# Reshaping a nanobody against a MarR family regulator

The target is a transcriptional regulator of the MarR family, from Acetobacteraceae.

Target sequence: MTASAKRNNAETPKRTSRPDDSAPLVLQAFLPYRLSVVTEAVSGLFASRYQERFGISIAEWRVVAVVGEHVTQTTQEVIERTGMDRVRVSRAVIRLSDKGLLDRQPHPRDQRAQILRLTRQGQAIYRQIVPLAWELEAALAGALTDAERRQLDNILDKIGQRAKEIASGE

The site is helical. It includes a largely hydrophobic patch of Tyr126, Val130, Pro131 and Trp134, with Arg127 and Glu69 nearby, and a polar stretch that takes in Glu137, Arg149, Asp153, Asn154 and Asp157. The binder is a 116-residue nanobody, numbered sequentially along its chain rather than by an antibody scheme.

Starting nanobody: QVQLQESGGGLVQAGGSLRLSCVASGRTLSDLTNVWFRQAPGKERKFVAAIQKQKTFYAESVKGRFTISRDNAKNTVHLQMNSLKPEDTAVYYCHSPDYQRKQSYWGKGTQVTVSS

Backbone model:
């Protein structure tokens, strides 16, 4: 049985290389890195404005915002609502208490829990912080059309949800 | 589809008054924070006043002169502007962030011009 003529289609171009074998990671195009850079820029803007006007950190601001939104909060509820870890929340609570902005009291039904509430001074700061947050958000969003803003909100939701699914879908 | 529509802007002499309104459709305003911003030519958009449930917030520059209120029956937020000054000249925007639906609603704005 004769070998047929060779297929001269050996010139078929080699169009792809295996990414892991030869292509380095281009960090500036890598989506998770781009997200972190933007997050750092936005967080830095907020942090500088709060430090300048109120002498509080962004972690402290988040605690003030959550506790000021409701009459009282437990430390655990603040952890959940801010998305910060327990250590970061605890440090912020201590610093706010030392500044006279926050009171801590034992929970009457769970001795390991603390109830947090703003002092009178803390409430005064809260009423200034919240409008500044809205103003800074509006300034950032001012670079976007309405359509771009809706698309960005949807994209953030999808990526956030997908990250949660990956983390929990062992 | 949520829409916000401002009205009540116009030209007024310094010391005069105007009442702005923002009517919403597609969402109940009492469930949201309702915010007024303003933007003068060539400037950044600035916070003016907000109402969230029963809490009100004011920029320092308008305290005592402006009053925000909400008419729940008409699904409308008002901004009563008294003792107007030329520096109050701006386009005024109604805004309501909706963190539950992860959307942000803006009106198209209404022009307020205060002449000396």
């Amino acid at each position: 049985m004769t070998a047929s003529a060779k297929r001269n289609n050996a010139e078929t171009p080699k169009r792809t290389s295996r990414p892991d074998d030869s292509a380095p990671l281009v960090l500036q195009a890598f989506l998770p890195y781009r997200l972190s850079v933007v997050t750092e820029a936005v967080s830095g803007l907020f942090a500088s404005r709060y430090q300048e006007r109120f002498g509080i950190s962004i972690a402290e601001w988040r605690v003030v915002a959550v506790v000021g939104e409701h009459v009282t909060q437990t430390t655990q509820e603040v952890i959940e609502r801010t998305g910060m870890d327990r250590v970061r929340v605890s440090r912020a609570v201590i610093r706010l208490s030392d500044k006279g902005l926050l009171d801590r009291q034992p929970h009457p039904r769970d001795q390991r829990a603390q109830i947090l509430r703003l002092t009178r001074q803390g409430q005064a700061i809260y009423r200034q912080i919240v409008p500044l947050a809205w103003e800074l958000e509006a300034a950032l969003a001012g670079a976007l059309t309405d359509a771009e803003r809706r698309q960005l909100d949807n994209i953030l939701d999808k990526i956030g949800q997908r990250a949660k699914e990956i983390a929990s879908g062992e | 589809q949520v829409q916000l529509q401002e009205s009540g802007g116009g030209l007024v002499q310094a010391g005069g008054s105007l009442r702005l309104s923002c009517v919403a459709s597609g969402r109940t305003l009492s469930d949201l924070t309702n915010v007024w911003f303003r933007q003068a030519p060539g400037k950044e958009r600035k916070f003016v006043a907000a109402i969230q449930k029963q809490k009100t917030f004011y920029a320092e520059s308008v305290k005592g002169r402006f009053t925000i209120s909400r008419d729940n029956a008409k699904n409308t937020v008002h901004l009563q502007m008294n003792s107007l000054k030329p520096e109050d000249t701006a386009v005024y925007y109604c805004h309501s962030p909706d963190y539950q639906r992860k959307q942000s609603y803006w009106g198209k704005g209404t022009q307020v011009t205060v002449s000396s």

Every structure here, and every gain, loss or tie, is a computed estimate rather than a measurement. Each mutant is compared with the baseline, the best design so far. All changes are in the nanobody.

## Ala50Arg

Q: Ala50, in CDR2, rests against the target's Trp134. What does a long, charged arginine do here?

A: The mutant ranks worse. It has no reliable pose, so its contacts are unknown, but a space that suits a methyl group may be too tight and too nonpolar for arginine.

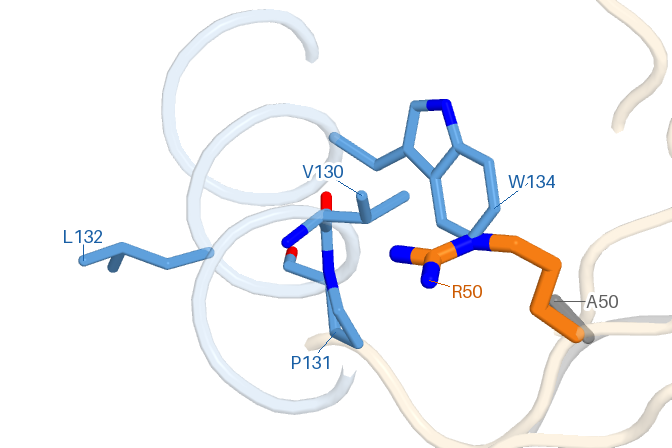
Ala50Arg, overlaid on the earlier pose near Val130, Pro131, Leu132 and Trp134, with the old side chain gray, the new one orange and target residues blue. In every panel, a dashed line is a polar contact in that particular model; only those that persist from model to model count as bonds in the text.

## Thr33Tyr + Ala50Leu + Tyr99Gly

Q: Thr33 in CDR1 and Ala50 both touch the target's Trp134, while Tyr99 in CDR3 hydrogen-bonds to its Glu137. What if the first two grow and the third loses its side chain?

A: The predicted effect is negative, and the nanobody cannot be placed with confidence. Crowding around Trp134 is plausible, though no single change can be blamed.

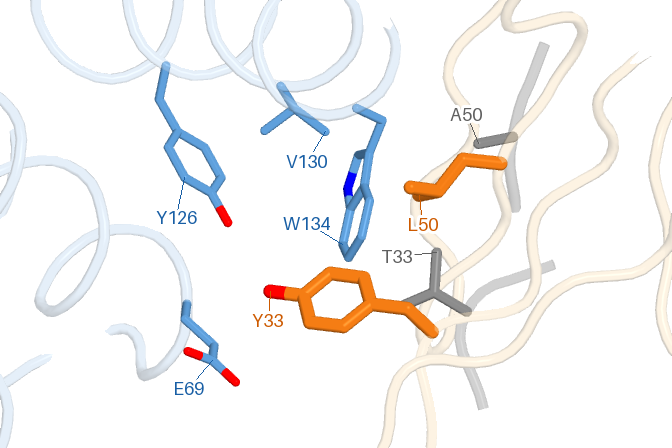
Thr33Tyr and Ala50Leu, with the target's Glu69, Tyr126, Val130 and Trp134.

## Tyr99Phe

Q: Phenylalanine keeps the ring of Tyr99 but lacks the hydroxyl that can bond to the target's Glu137. Does that matter?

A: Computed binding goes down, with no dependable pose to inspect. A large ring without its polar tip may be a poor neighbor for this acid, which need not mean the hydrogen bond itself is essential.

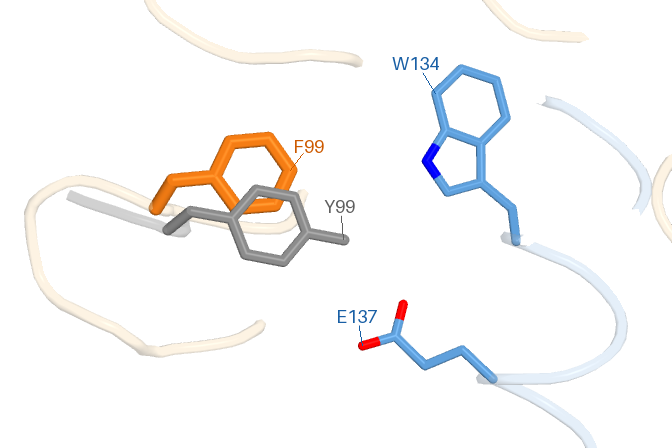
Tyr99Phe, overlaid on the earlier pose beside the target's Trp134 and Glu137.

## Tyr99Ser + Lys102Arg + Ser104Thr

Q: In CDR3, Tyr99 bonds to the target's Glu137, Lys102 forms a salt bridge with Asp157, and Ser104 grazes Arg149 and Asp153. What comes of changing all three?

A: The ranking is about level, so the starting design stays. Ser99 makes no consistent contact, while Thr104 hydrogen-bonds to Arg149 and Asp153. Arg102 keeps the salt bridge but sits near the target's like-charged Lys164. Gains and losses may cancel.

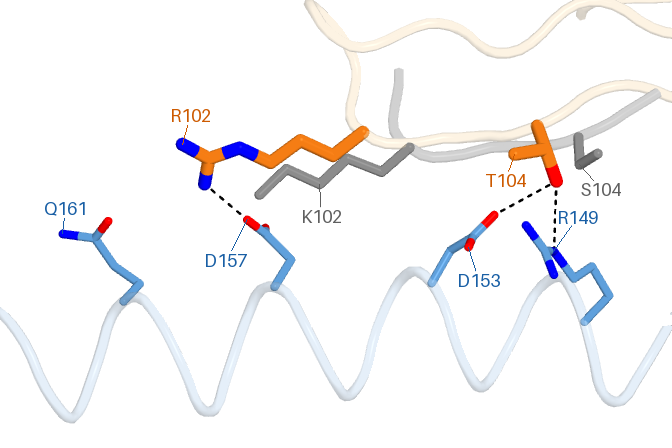
Lys102Arg and Ser104Thr, with the target's Arg149, Asp153, Asp157 and Gln161.

## Pro97Arg

Q: Pro97, in CDR3, has no lasting contact with the target. How does arginine fare in its place?

A: It ranks better and enters the baseline. Arg97 forms a salt bridge with the target's Glu137, which probably outweighs the cost of lying near the target's positive Arg149.

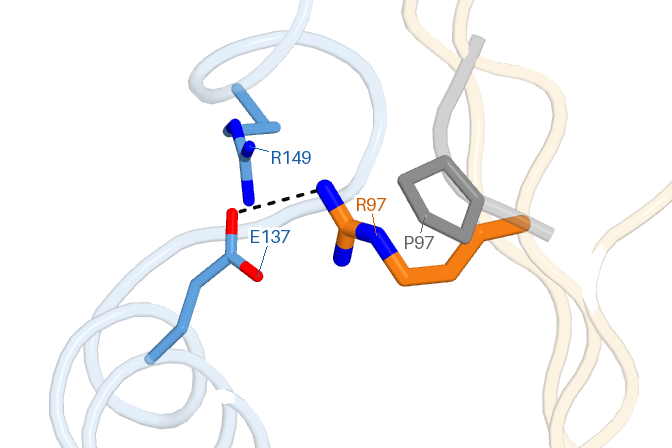
Pro97Arg, with the target's Glu137 and Arg149.

## Thr33Arg + Phe57His + Lys102Tyr

Q: Thr33 touches the target's Trp134, and Phe57 in CDR2 covers Tyr126, Arg127, Val130, Pro131 and Trp134. Lys102 meets Asp153 and pairs with Asp157. What follows when all three are replaced?

A: The predicted effect is strongly negative, and no convincing pose emerges. The mutant brings polar groups to the hydrophobic patch and removes a charge from beside the aspartates; either could contribute.

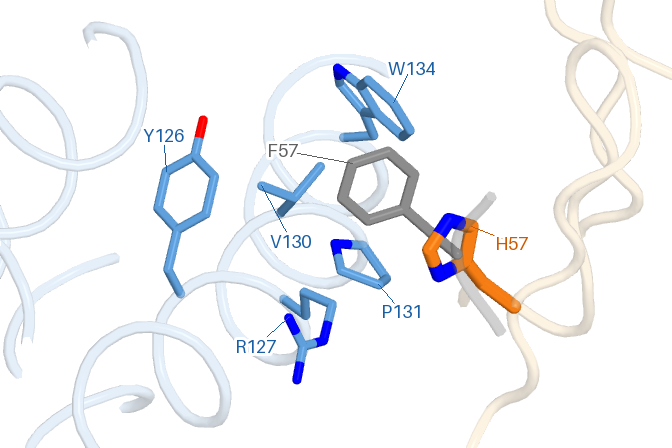
Phe57His, with the target's Tyr126, Arg127, Val130, Pro131 and Trp134.

## Gln103Arg

Q: Gln103, in CDR3, lies against the target's Arg150. What happens if it too becomes arginine?

A: Computed binding goes up, and Arg103 is carried forward. The new side chain finds different partners, packing against Asp153, hydrogen-bonding to Asn154 and forming a salt bridge with Asp157. That match to an acidic surface is the likely gain. Elsewhere, Arg97 is no longer close to Arg149, and Phe57 loses its packing against Pro131 and Trp134.

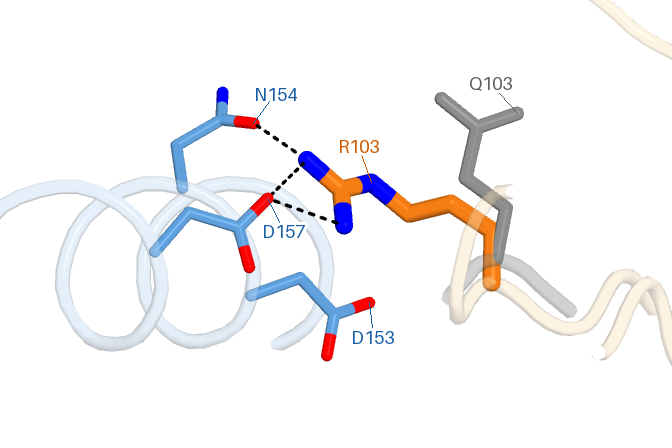
Gln103Arg, with the old binder overlaid on the new pose beside the target's Asp153, Asn154 and Asp157.

## Phe57Ser + Arg97Ile + Ser104Asp

Q: Phe57 leans on the target's Tyr126 and Arg127, Arg97 touches Trp134 and pairs with Glu137, and Ser104 brushes Arg149. How do serine, isoleucine and aspartate compare?

A: Together they rank far worse, leaving the pose uncertain. Losing both an aromatic ring and a salt bridge could explain it, as might adding an acid near an acidic surface. Their shares cannot be separated.

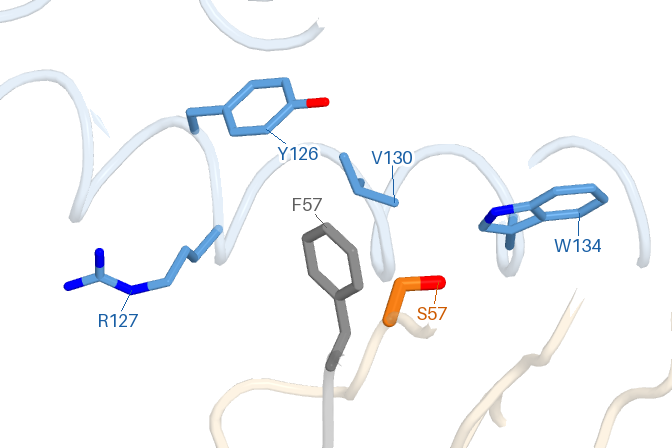
Phe57Ser, with the target's Tyr126, Arg127, Val130 and Trp134.

## Arg103Lys

Q: Arg103 engages the target's Asp153, Asn154 and Asp157. Is lysine, with the same charge, equivalent?

A: Computed binding goes down sharply. Lys103 keeps the bond to Asn154 but loses both aspartates, although Phe57 regains contact with Trp134. Arginine's longer reach and broad guanidinium group probably let it span partners that lysine cannot.

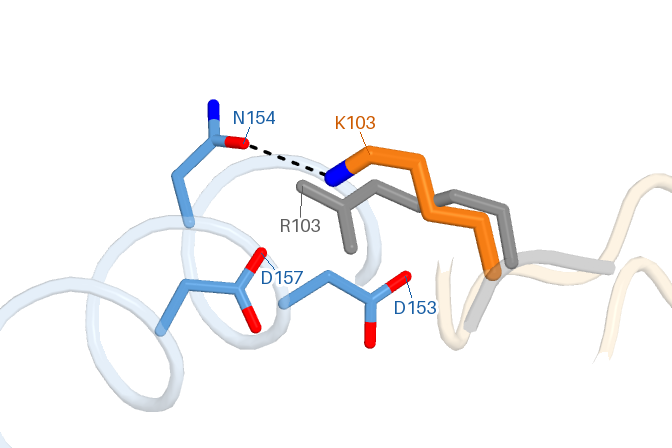
Arg103Lys, with the target's Asp153, Asn154 and Asp157.

## Lys55Gln + Ser104Thr

Q: Lys55, in CDR2, now only skims the target's Gly68, and Ser104 does the same to Arg149. What do glutamine and threonine bring?

A: The predicted effect is positive, and both join the baseline. Gln55 lightly touches Gln123, Tyr126 and Arg127, while Thr104 still just brushes Arg149. Removing a positive charge near Arg127 may help, but such faint contacts explain little, and neither change is tested alone.

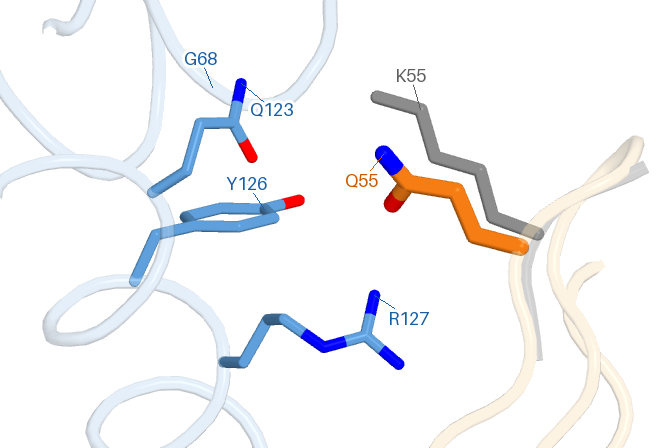
Lys55Gln, with the target's Gly68, Gln123, Tyr126 and Arg127.

## Arg97Tyr

Q: Arg97 packs against the target's Trp134 and forms a salt bridge with Glu137. Can tyrosine serve both partners?

A: This mutant ranks worse. Tyr97 does touch both, and hydrogen-bonds to Glu137. Gln55 also gains a bond to the Gly68 backbone, and Phe57 reaches Pro131 and Trp134. Apparently these additions do not make up for the lost charge pair.

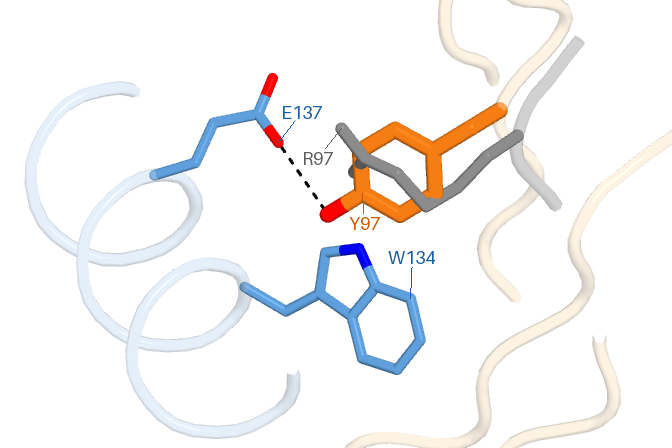
Arg97Tyr, with the target's Trp134 and Glu137.

## Thr56Asn

Q: Thr56, in CDR2, hydrogen-bonds through its backbone to the target's Arg127. Does asparagine alter anything?

A: Computed binding holds about steady, and Thr56 stays. Asn56 makes the same bond, as expected of a contact that uses the main chain. Gln55 picks up a bond to Arg127 without evident benefit.

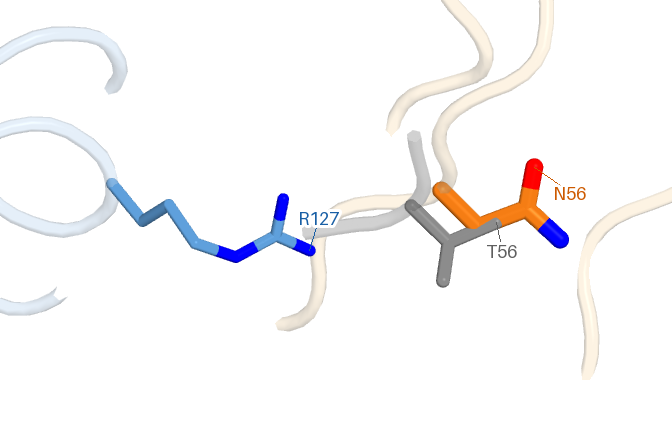
Thr56Asn, with the target's Arg127.

## Leu29Ile + Thr56Tyr + Tyr99Ser

Q: Leu29 in CDR1 has no regular target contact, Thr56 holds the target's Arg127 by its backbone, and Tyr99 now hydrogen-bonds to Trp134. How does this combination do?

A: It ranks better, and all three changes are kept. Ile29 still has no regular contact, Tyr56 retains the backbone bond, and Ser99 only grazes Glu69. Nearby, Gln55 bonds to the Gly68 backbone and Phe57 packs against Pro131. CDR2 may be seated better, though the credit cannot be assigned to any one change.

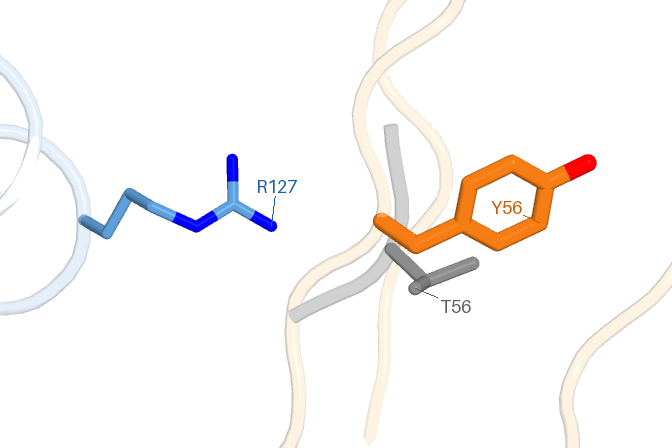
Thr56Tyr, with the target's Arg127.

## Phe57Arg

Q: Phe57 lies across the target's Tyr126, Arg127, Val130 and Pro131. What does arginine make of this surface?

A: The predicted effect is negative. Arg57 packs only against Val130, and neighboring hydrogen bonds disappear: Gln52 to Tyr126, Gln55 to Gly68, and Tyr56 to Arg127. The ring probably steadies the whole loop, a job that suits a flexible cation poorly, especially beside Arg127.

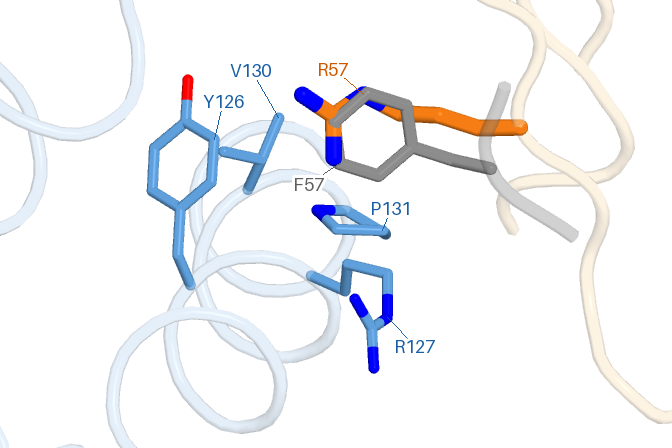
Phe57Arg, with the target's Tyr126, Arg127, Val130 and Pro131.

## Lys102Arg

Q: In this baseline, Lys102 makes only glancing contact with the target's Asp153 and Asp157. What is the effect of arginine on its own?

A: The predicted effect is neutral, so lysine remains. Arg102 forms a salt bridge with Asp157, and Gln52 gains contact with Glu69. Since Arg103 already pairs with Asp157 in the baseline, another partner may add little.

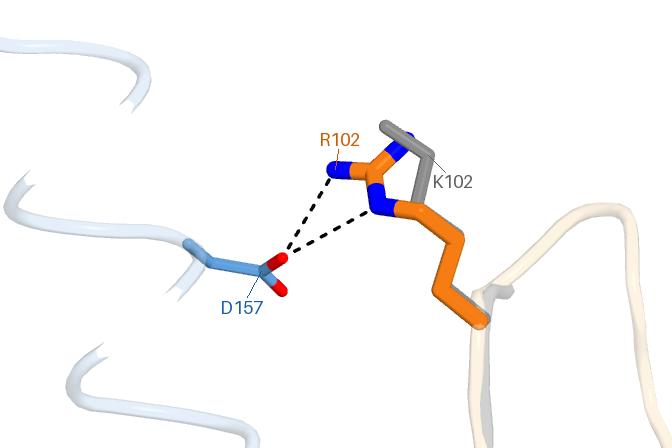
Lys102Arg, with the target's Asp157.

## Val35Leu

Q: Val35, in CDR1, packs against the target's Trp134. What about a slightly larger hydrophobic side chain?

A: The two rank about the same, and valine is retained. Leu35 also meets Trp134, while Phe37 gains contact with Ala138 and Phe57 with Trp134. Either aliphatic residue seems to fit.

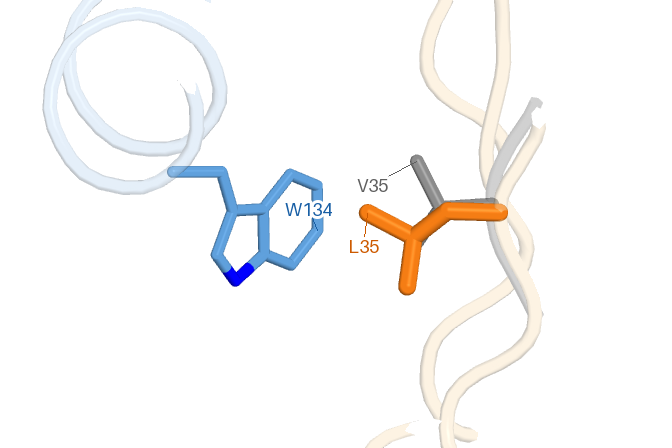
Val35Leu, with the target's Trp134.

## Lys53Arg

Q: Lys53, in CDR2, just reaches the target's Glu69 and His70. How does arginine compare?

A: Computed binding is essentially unchanged, and the baseline keeps Lys53. Arg53 packs against Glu69 without forming a salt bridge, which may be why it offers no clear advantage.

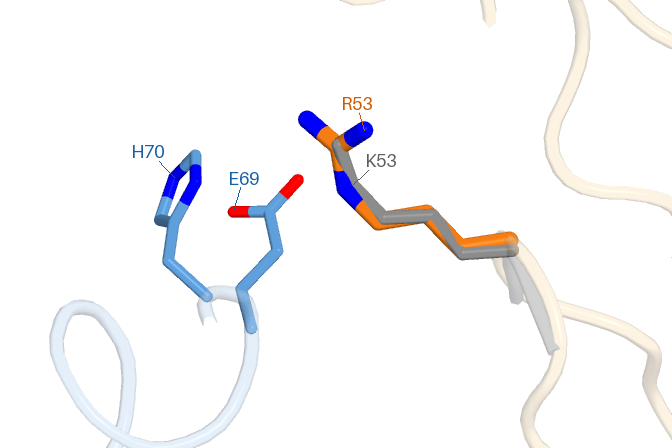
Lys53Arg, with the target's Glu69 and His70.

## Arg97Lys

Q: Arg97 sits against the target's Trp134 and pairs with Glu137. Does the identity of the positive side chain matter here?

A: Lysine ranks about level with arginine, which stays. Lys97 preserves both the packing and the salt bridge, and Phe37 gains contact with Ala138. Unlike position 103, this one seems satisfied by either long, positive side chain.

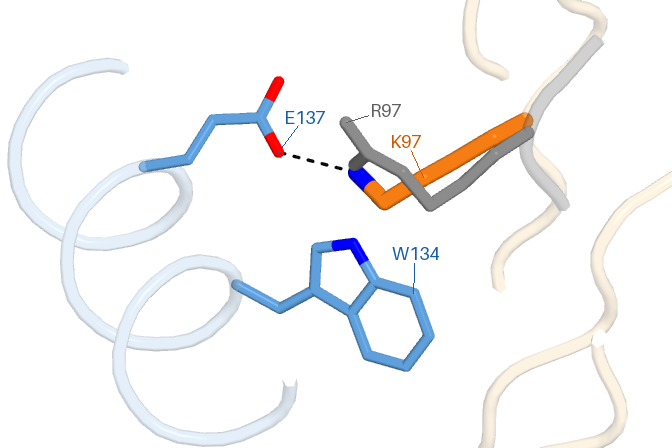
Arg97Lys, with the target's Trp134 and Glu137.

## The resulting design

The best design carries Leu29Ile + Lys55Gln + Thr56Tyr + Pro97Arg + Tyr99Ser + Gln103Arg + Ser104Thr. It ranks far better than the start and has a confidently predicted interface, though whether it really binds is unknown.

Final nanobody: QVQLQESGGGLVQAGGSLRLSCVASGRTISDLTNVWFRQAPGKERKFVAAIQKQQYFYAESVKGRFTISRDNAKNTVHLQMNSLKPEDTAVYYCHSRDSQRKRTYWGKGTQVTVSS

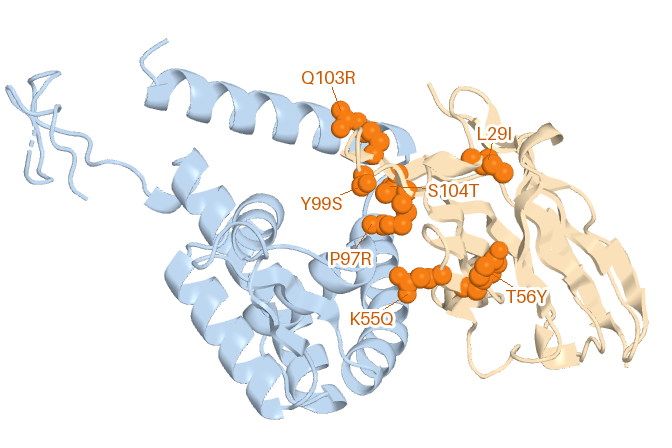
The whole final complex, with the target pale blue, the nanobody pale orange and side chains that differ from the start as orange spheres.

## What this target wants

The predictions favor a close, mostly nonpolar fit around the target's Trp134, supplied by the nanobody's Thr33, Val35 and Ala50 and the framework's Phe37 and Phe47. Phe47 also makes a backbone hydrogen bond to Glu135, and Trp106 covers Ala138. Position 35 accepts leucine, but position 50 looks best kept small. Both mutants that enlarge position 33 rank worse, albeit with other changes present.

In CDR2, they favor phenylalanine at 57, spread over the target's Tyr126, Arg127, Val130 and Pro131. Around it, Gln52 bonds to Tyr126, and Gln55 to Gly68 and Arg127. Position 56 works through its backbone and tolerates varied side chains.

In CDR3, they favor well-placed positive charges: arginine or lysine at 97 for the target's Glu137, and arginine at 103 for Asp153, Asn154 and Asp157. Position 99 can be serine in the combinations tried, whereas phenylalanine there is disfavored.

On these predictions, avoid arginine at 50 or 57, an uncharged residue at 97 and lysine at 103. Exchanging lysine for arginine at 53 or 102 adds contact but no clear gain in computed binding.